# Nanobody designs against ribosomal protein bL25

The target was the large ribosomal subunit protein bL25 (L25 domain-containing protein) from Paenibacillus.

Target sequence: MALALQAERRVTETKGQLRQLRANGKVPGIVYGNGEENVPIVVDEKKLHPILAYHADSIVELDIPGIGTKQVRIESVQRDCLVGKCEHIDFRLVRGEADAGSKEAAEAEVDAARLEASAATES

Starting nanobody, numbered sequentially along the chain: QVQLQESGGGLVQAGGSLRLSCAASGRTSSIHIMGWYRQAPGKERELVATITRGGYTSYADSVRGRFTIARDNAKNTVYLQMNSLNPEDTAVYYCNAYTFDPEEDDENFYWGQGTQVTVSS

Backbone model:
Amino acid sequence: MALALQAERRVTETKGQLRQLRANGKVPGIVYGNGEENVPIVVDEKKLHPILAYHADSIVELDIPGIGTKQVRIESVQRDCLVGKCEHIDFRLVRGEADAGSKEAAEAEVDAARLEASAATES
Amino acid sequence: QVQLQESGGGLVQAGGSLRLSCAASGRTSSIHIMGWYRQAPGKERELVATITRGGYTSYADSVRGRFTIARDNAKNTVYLQMNSLNPEDTAVYYCNAYTFDPEEDDENFYWGQGTQVTVSS
């Protein structure tokens, strides 16, 4: 059986919700990739924990009511300074193609500087 | 708590190129994802490209291979290089940011005012 995880969509929220989510054993996150809309979600910490601990590199079937089931990988985990607590999780939609974009962060900073030099000639 | 200002729009002939800029100000340390959306008259706003804090990029199928998103962290600015433009790319382009700030207990989406791109045949 494939790894499965229930998630709930969240609408853009006002202040005061994130601390309450975490107190209730929930982890906020976001789903993105494949040119699709960024979807804020929340998942159950108890169900997320074994995936992070033992299957962090695996494809996860993320079930989002109203949207459907999406195949994702864990792209990034933000942890607070407290021991092991997941503060936010990024899920990336799977297409089967290599994700070269993740390695472009440092090179994108250099590339952006070079683009500015080119922009000076463009005007 | 985050302000976004687009620039670089204009009129260009089909096959041409244009570069959009989006400068972020305010609590820019909370920005997790920045990106571009576009909306043509009478159509729904659609995602064009995004870039995460970690540098992961994502593109809509209609622009993949023609558009490139890049970020200059020193200036808190995101760029969209648009090449091989065609009239179907004509739209208002909006900068967007997803922010996540656990210390301020705040999560939000912010939008710029938009910049017009018109591609003539």

All structures and binding effects described here were predicted by computation, and none was measured.

## Glu104Thr/Asn108Tyr

This pair of CDR3 mutations was predicted to weaken binding. Threonine gave up the salt bridge from Glu104 to target Lys15, while Tyr108 only grazed the target, as asparagine had. The nanobody also shifted, losing the bridge between its Asp61 and target Arg95, so the cause was hard to assign. The starting sequence remained the incumbent.

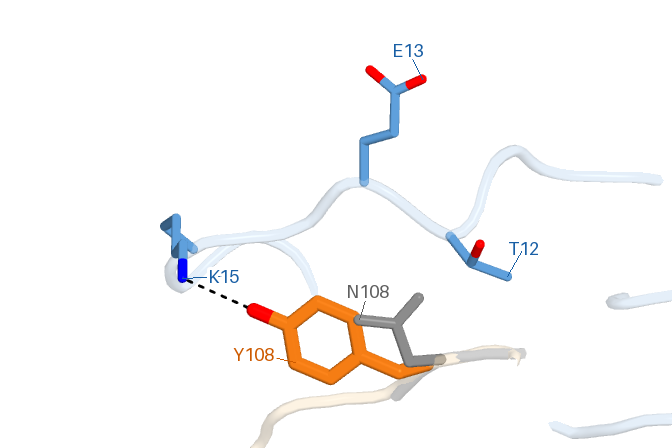
Asn108Tyr near target Thr12, Glu13 and Lys15, with the old side chain gray, the new one orange and target residues blue. Only one of the repeated predictions is pictured each time, with dashes for its possible hydrogen bonds; a bond that most other predictions lack is treated as absent in the text.

## Ile33Leu/Phe100Tyr/Pro102Arg

Computed binding went up, and this design became the incumbent. In CDR3, Tyr100 kept a ring against target His88, exchanged contacts with Leu18 and Pro28 for Gln78, and hydrogen-bonded to Arg22. Arg102 reached the backbone of target Arg79 with a hydrogen bond, where proline had rested against Glu87. In CDR1, Leu33 held target Tyr32 but let go of Ile30. The new polar contacts plausibly helped, although the pose moved and no mutation was tested alone.

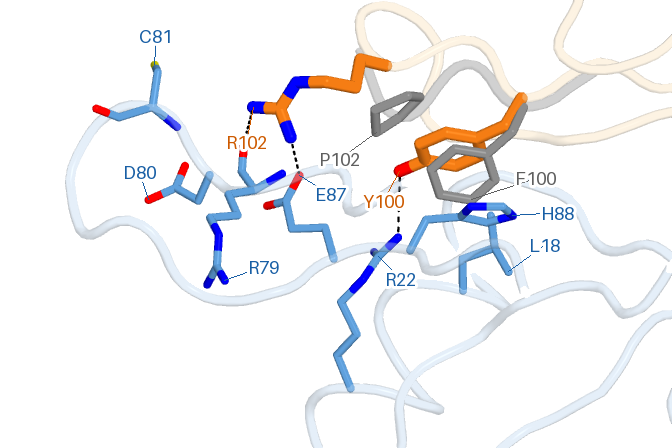
Phe100Tyr and Pro102Arg with target Leu18, Arg22, Arg79, Glu87 and His88.

## Glu104Tyr/Asp106Ser

These mutations left computed binding about the same, and the incumbent stayed. Both CDR3 positions lay at the edge of the interface: residue 104 brushed target Lys15 before and after, and residue 106 remained only loosely near Leu18. Neither acidic side chain appeared important in this pose.

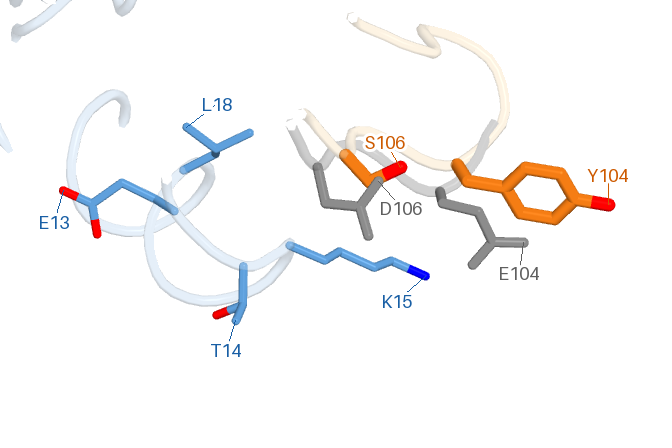
Asp106Ser and Glu104Tyr beside target Glu13, Thr14, Lys15 and Leu18.

## Thr57Ser/Tyr59Asp/Asp105Phe

Here computed binding fell sharply, and the design was dropped. Asp105 in CDR3 had formed salt bridges with Arg19 and Arg22 on a target helix, plus a backbone hydrogen bond to Lys15. Phenylalanine lay against Lys15 and Arg19 but had no charge to offer. The two CDR2 mutations also removed hydrogen bonds to target Glu109, so the damage could have come from either loop.

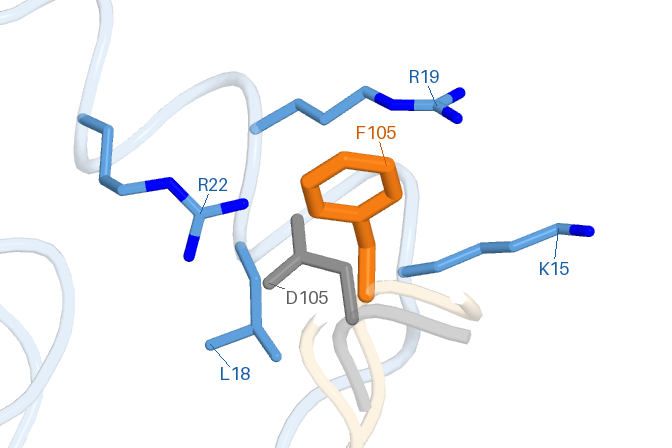
Asp105Phe with target Lys15, Leu18, Arg19 and Arg22.

## Glu104Asp/Asp105Leu

This combination was predicted to weaken binding greatly and was not kept. Leu105 touched target Arg19 and Arg22, but the salt bridges and the backbone bond to Lys15 disappeared. Shortening Glu104 cost only a marginal contact. With CDR2 untouched this time, the result suggested that the arginines needed a carboxylate at binder position 105 and that hydrophobic contact was a poor substitute.

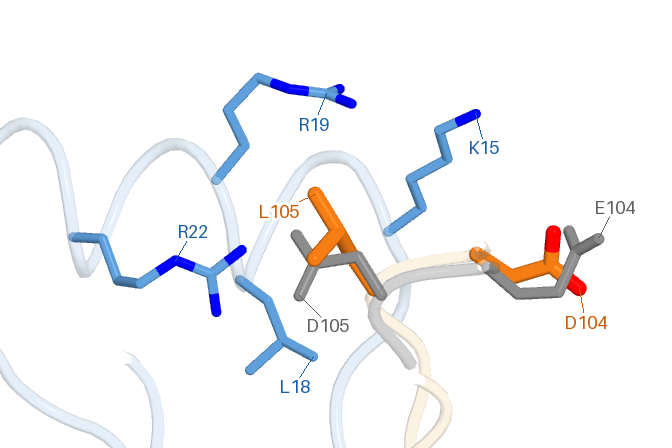
Asp105Leu and Glu104Asp near target Lys15, Leu18, Arg19 and Arg22.

## Thr52Val/Glu107Ile

Predicted binding was essentially unchanged, leaving the incumbent in place. Val52 in CDR2 kept contact with target Tyr32 but lacked the hydroxyl that had bonded to Glu75. Ile107 in CDR3 traded a salt bridge with target Arg10 for nonpolar contact with Arg10, Leu18 and Pro28, and a backbone hydrogen bond to Glu13. In the shifted pose, these gains may have balanced the polar losses.

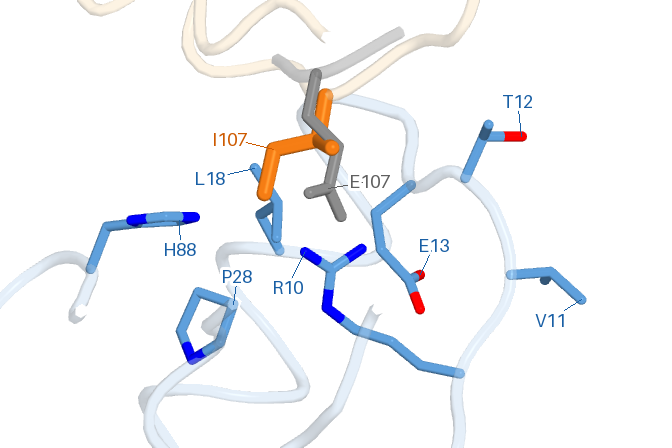
Glu107Ile among target Arg10, Thr12, Glu13, Leu18 and Pro28.

## Leu33Met/Tyr56Asn/Asp106Glu

The three mutations together lowered computed binding and were discarded. Tyr56 in CDR2 had spread across target Glu75, Arg92, Lys103 and Ala106. The smaller asparagine hydrogen-bonded to Glu75 and still met Arg92, but covered less surface. Because Met33 retained target Tyr32 and Glu106 stayed peripheral, the missing ring was the likeliest explanation, though the pose also changed.

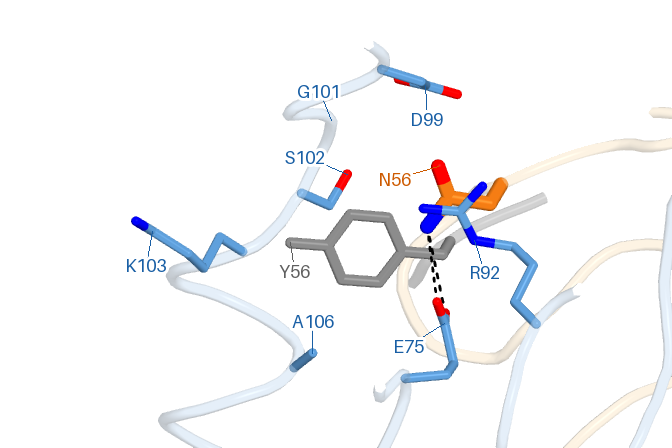
Tyr56Asn with target Glu75, Arg92, Lys103 and Ala106.

## Tyr98Arg/Phe109Leu

A large drop in computed binding followed these CDR3 mutations, and the incumbent stood. Tyr98 had leaned on target Ile30 and His88 and hydrogen-bonded to the histidine. Arginine kept Ile30 but bonded to Thr12 instead. Phe109 had covered target Thr12, Ile30, Asn38 and Pro40, whereas leucine found no lasting contact. This patch seemed to favor broad aromatic side chains, but the two losses could not be separated.

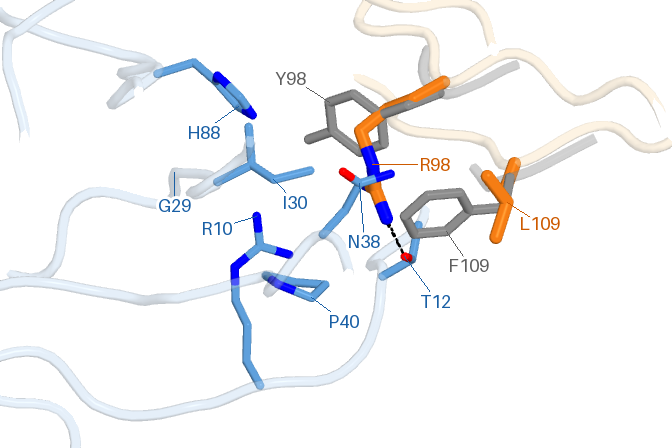
Tyr98Arg and Phe109Leu with target Thr12, Ile30, Asn38, Pro40 and His88.

## Tyr98Leu/Tyr100Asn/Arg102Gly

This design was predicted to weaken binding severely and was set aside. The complex could not be modelled reliably, so the new contacts were unknown. The mutations removed both tyrosine rings next to target His88, along with the side chains that had bonded to His88, Arg22 and the Arg79 backbone. CDR3 may have lost too much support at once.

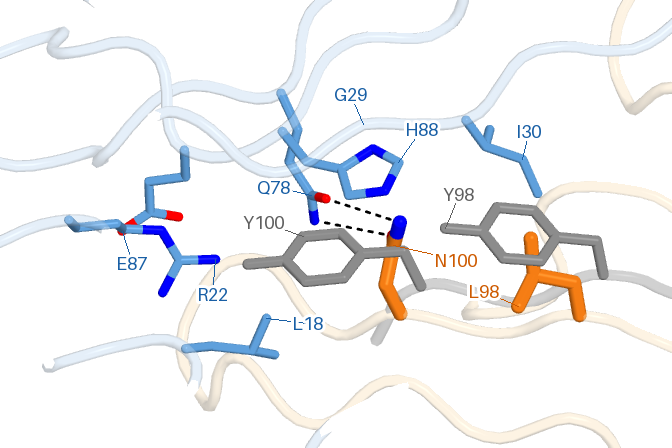
Tyr100Asn and Tyr98Leu with target Arg22, Ile30, Gln78 and His88.

## Tyr56Gly/Ser58Ala/Tyr100Asn

Computed binding went down steeply, so the incumbent was retained. Again, no trustworthy placement of the nanobody emerged. In CDR2, the mutations removed the ring against target Glu75 and Arg92 and trimmed the serine beside Gly33. Tyr100Asn was shared with the previous design, which cast suspicion on losing that ring without proving it responsible.

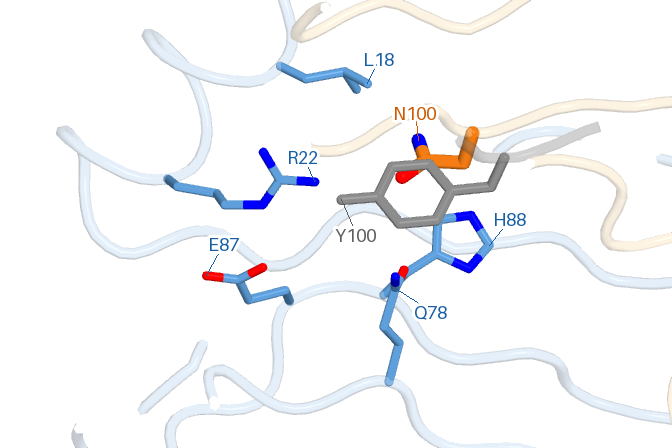
Tyr100Asn near target Leu18, Arg22, Gln78, Glu87 and His88.

## Glu104Thr/Glu107Asp

Together these mutations were predicted to strengthen binding, making this design the incumbent. Asp107 preserved the salt bridge to target Arg10 and the contact with Thr12 using a shorter side chain, while Thr104 made no steady contact. The pose shifted, but the contacts did not explain the gain. Glu104Thr had also appeared in the first design, where it cost a salt bridge to target Lys15 that was already absent here.

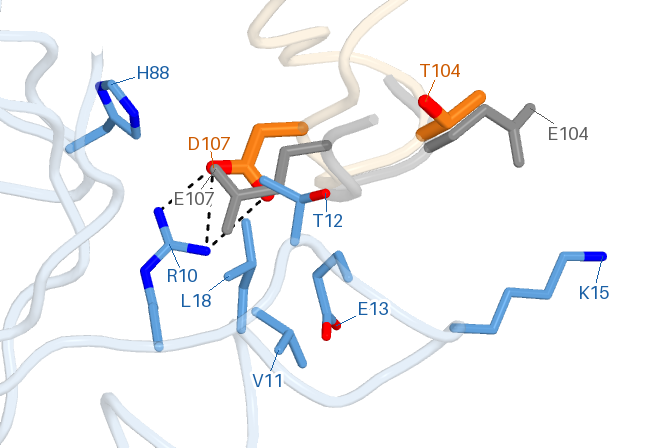
Glu107Asp and Glu104Thr with target Arg10, Thr12, Lys15 and Leu18.

## Thr52Asp/Tyr59Gln

Computed binding rose with this CDR2 pair, which was carried forward in the new incumbent. Thr52 had hydrogen-bonded to target Glu75. Aspartate bonded to target Tyr32 instead and stayed against its ring, despite the like charge of Glu75 nearby. Position 59 only skimmed target Asn34 and Gly35 with either side chain. The Tyr32 bond may have helped, as may a shift that brought binder Asp107 against target Leu18.

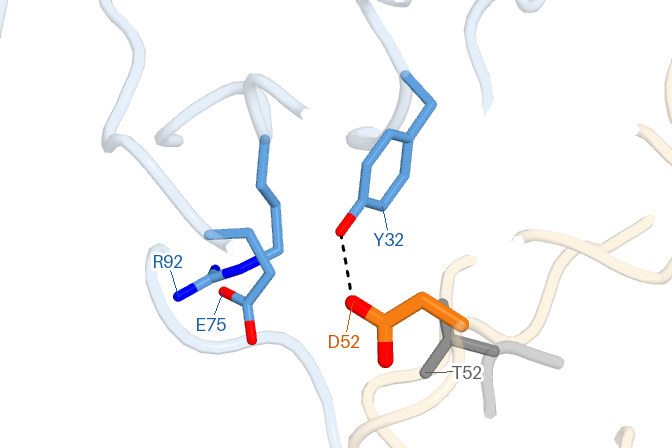
Thr52Asp beside target Tyr32, Glu75 and Arg92.

## Ile51Asp/Gly54Asn/Asn96Phe

No clear change in computed binding resulted, and the incumbent was kept. In CDR2, Asn54 added a hydrogen bond to target Glu75, while position 51 still had no consistent partner. Phe96 in CDR3 settled against target Asn38, which asparagine had hardly reached. Lost contacts, from binder Tyr56 to target Glu75 and binder Asp107 to target Leu18, may have offset these additions.

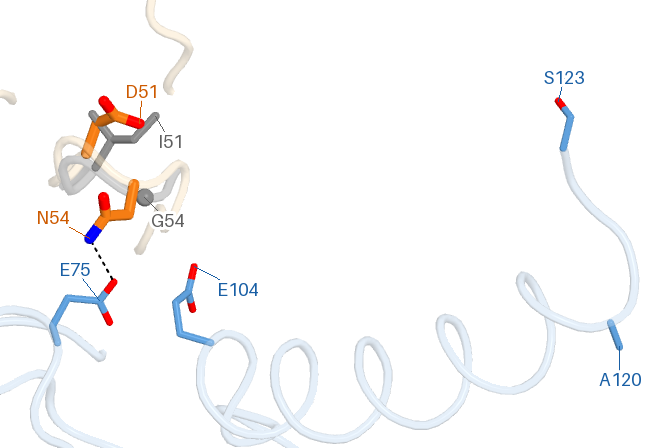
Gly54Asn and Ile51Asp with target Glu75, Glu104, Ala120 and Ser123.

## Asp52Thr/Ser58Asp/Asn108Gln

This set was predicted to weaken binding and was not adopted. Asp58 gained a salt bridge to target Arg95 and a hydrogen bond to the Asn34 backbone, and Gln108 remained marginal. Restoring Thr52 exchanged the bond to target Tyr32 for the earlier one to Glu75, and in the altered pose binder Asp107 left target Leu18. The result fitted a preference for Asp52, though the added contacts at position 58 made the decline hard to explain fully.

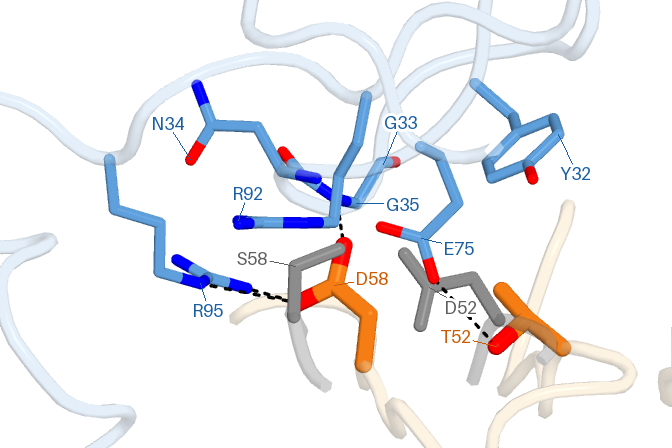
Ser58Asp and Asp52Thr with target Tyr32, Asn34, Gly35, Glu75 and Arg95.

## Asp52Met/Tyr98Phe

With these mutations computed binding went down, and the incumbent held. Met52 still touched target Tyr32, and Phe98 still lay against target Ile30 and His88, but each lost its hydrogen bond, to Tyr32 and His88 respectively. One or both bonds probably mattered, since new ones formed elsewhere in the shifted pose did not make up the difference.

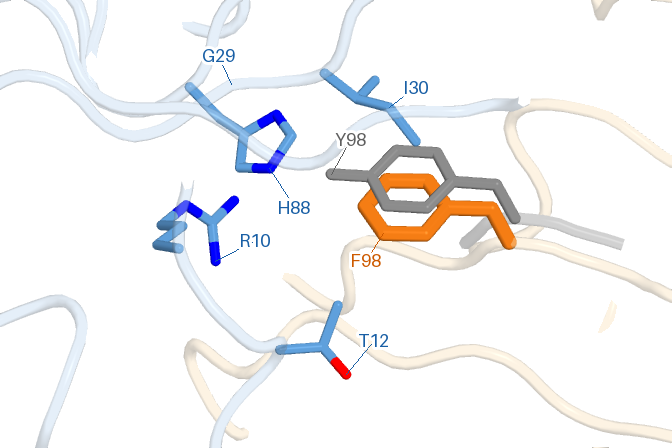
Tyr98Phe with target Arg10, Thr12, Ile30 and His88.

## Tyr100Glu/Phe109Pro

Computed binding dropped heavily for this CDR3 pair, which was not retained. Glu100 formed a salt bridge with target Arg22 and kept His88, but lost the ring's contacts with Leu18 and Gln78. Pro109 touched target Thr12 and Glu13 while leaving Asn38 and Pro40, and proline may also have constrained the loop. The new charge pair apparently could not compensate for losing the two rings.

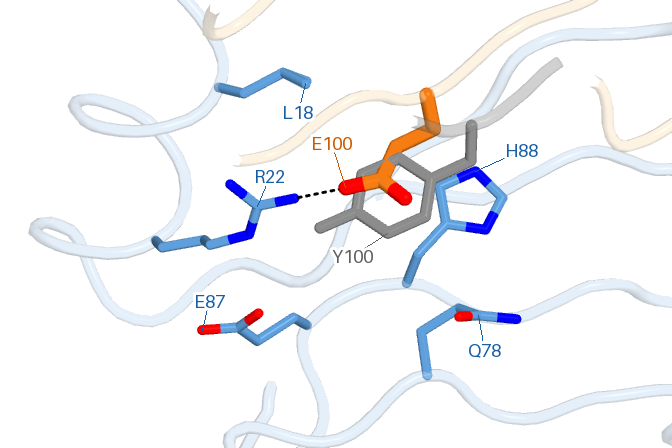
Tyr100Glu with target Leu18, Arg22, Gln78, Glu87 and His88.

## What the predictions favor

The best design was the incumbent established by Thr52Asp/Tyr59Gln, which also carried Ile33Leu/Phe100Tyr/Pro102Arg and Glu104Thr/Glu107Asp. Its predicted binding was far stronger than that of the starting nanobody, and its interface was modelled with confidence.

Its sequence: QVQLQESGGGLVQAGGSLRLSCAASGRTSSIHLMGWYRQAPGKERELVATIDRGGYTSQADSVRGRFTIARDNAKNTVYLQMNSLNPEDTAVYYCNAYTYDRETDDDNFYWGQGTQVTVSS

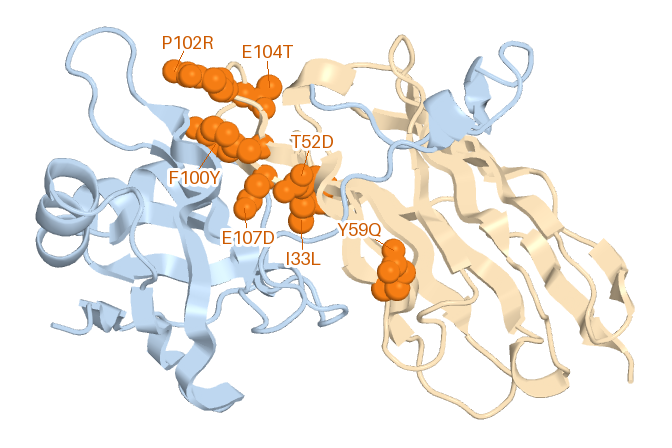
The whole final complex, with the target pale blue, the nanobody pale orange and side chains that differ from the start as orange spheres.

The predictions favored an aromatic core in CDR3: Tyr98 against target Ile30 and His88, Tyr100 against Leu18, Gln78 and His88, and Phe109 over Thr12, Asn38 and Pro40. The tyrosines also hydrogen-bonded to target His88 and Arg22, respectively. Around this core, binder Asp105 paired with target Arg22, Asp107 with Arg10, and Arg102 with Glu87 and the Arg79 backbone. The case for an acid was stronger at 105 than at 107, where isoleucine was tolerated in one combination.

In the other loops, the favored arrangement placed binder Leu33 and a hydrogen-bonding Asp52 against target Tyr32, Tyr56 across Glu75 and Arg92, and Ser58 along the Gly33 to Gly35 loop. Binder His32 bonded to target Asp90, and framework residues Tyr37, Leu47 and Asp61 contributed near target Glu37 and Arg95, though these four were never varied. Binder positions 104 and 106 looked the most free to change.

The changes to avoid, judged from combined mutations, were hydrophobic replacements for Asp105 and nonaromatic residues at binder positions 56, 98, 100 and 109. Every design that gave up one of those rings was predicted to bind more weakly, even when it gained a hydrogen bond or salt bridge in return.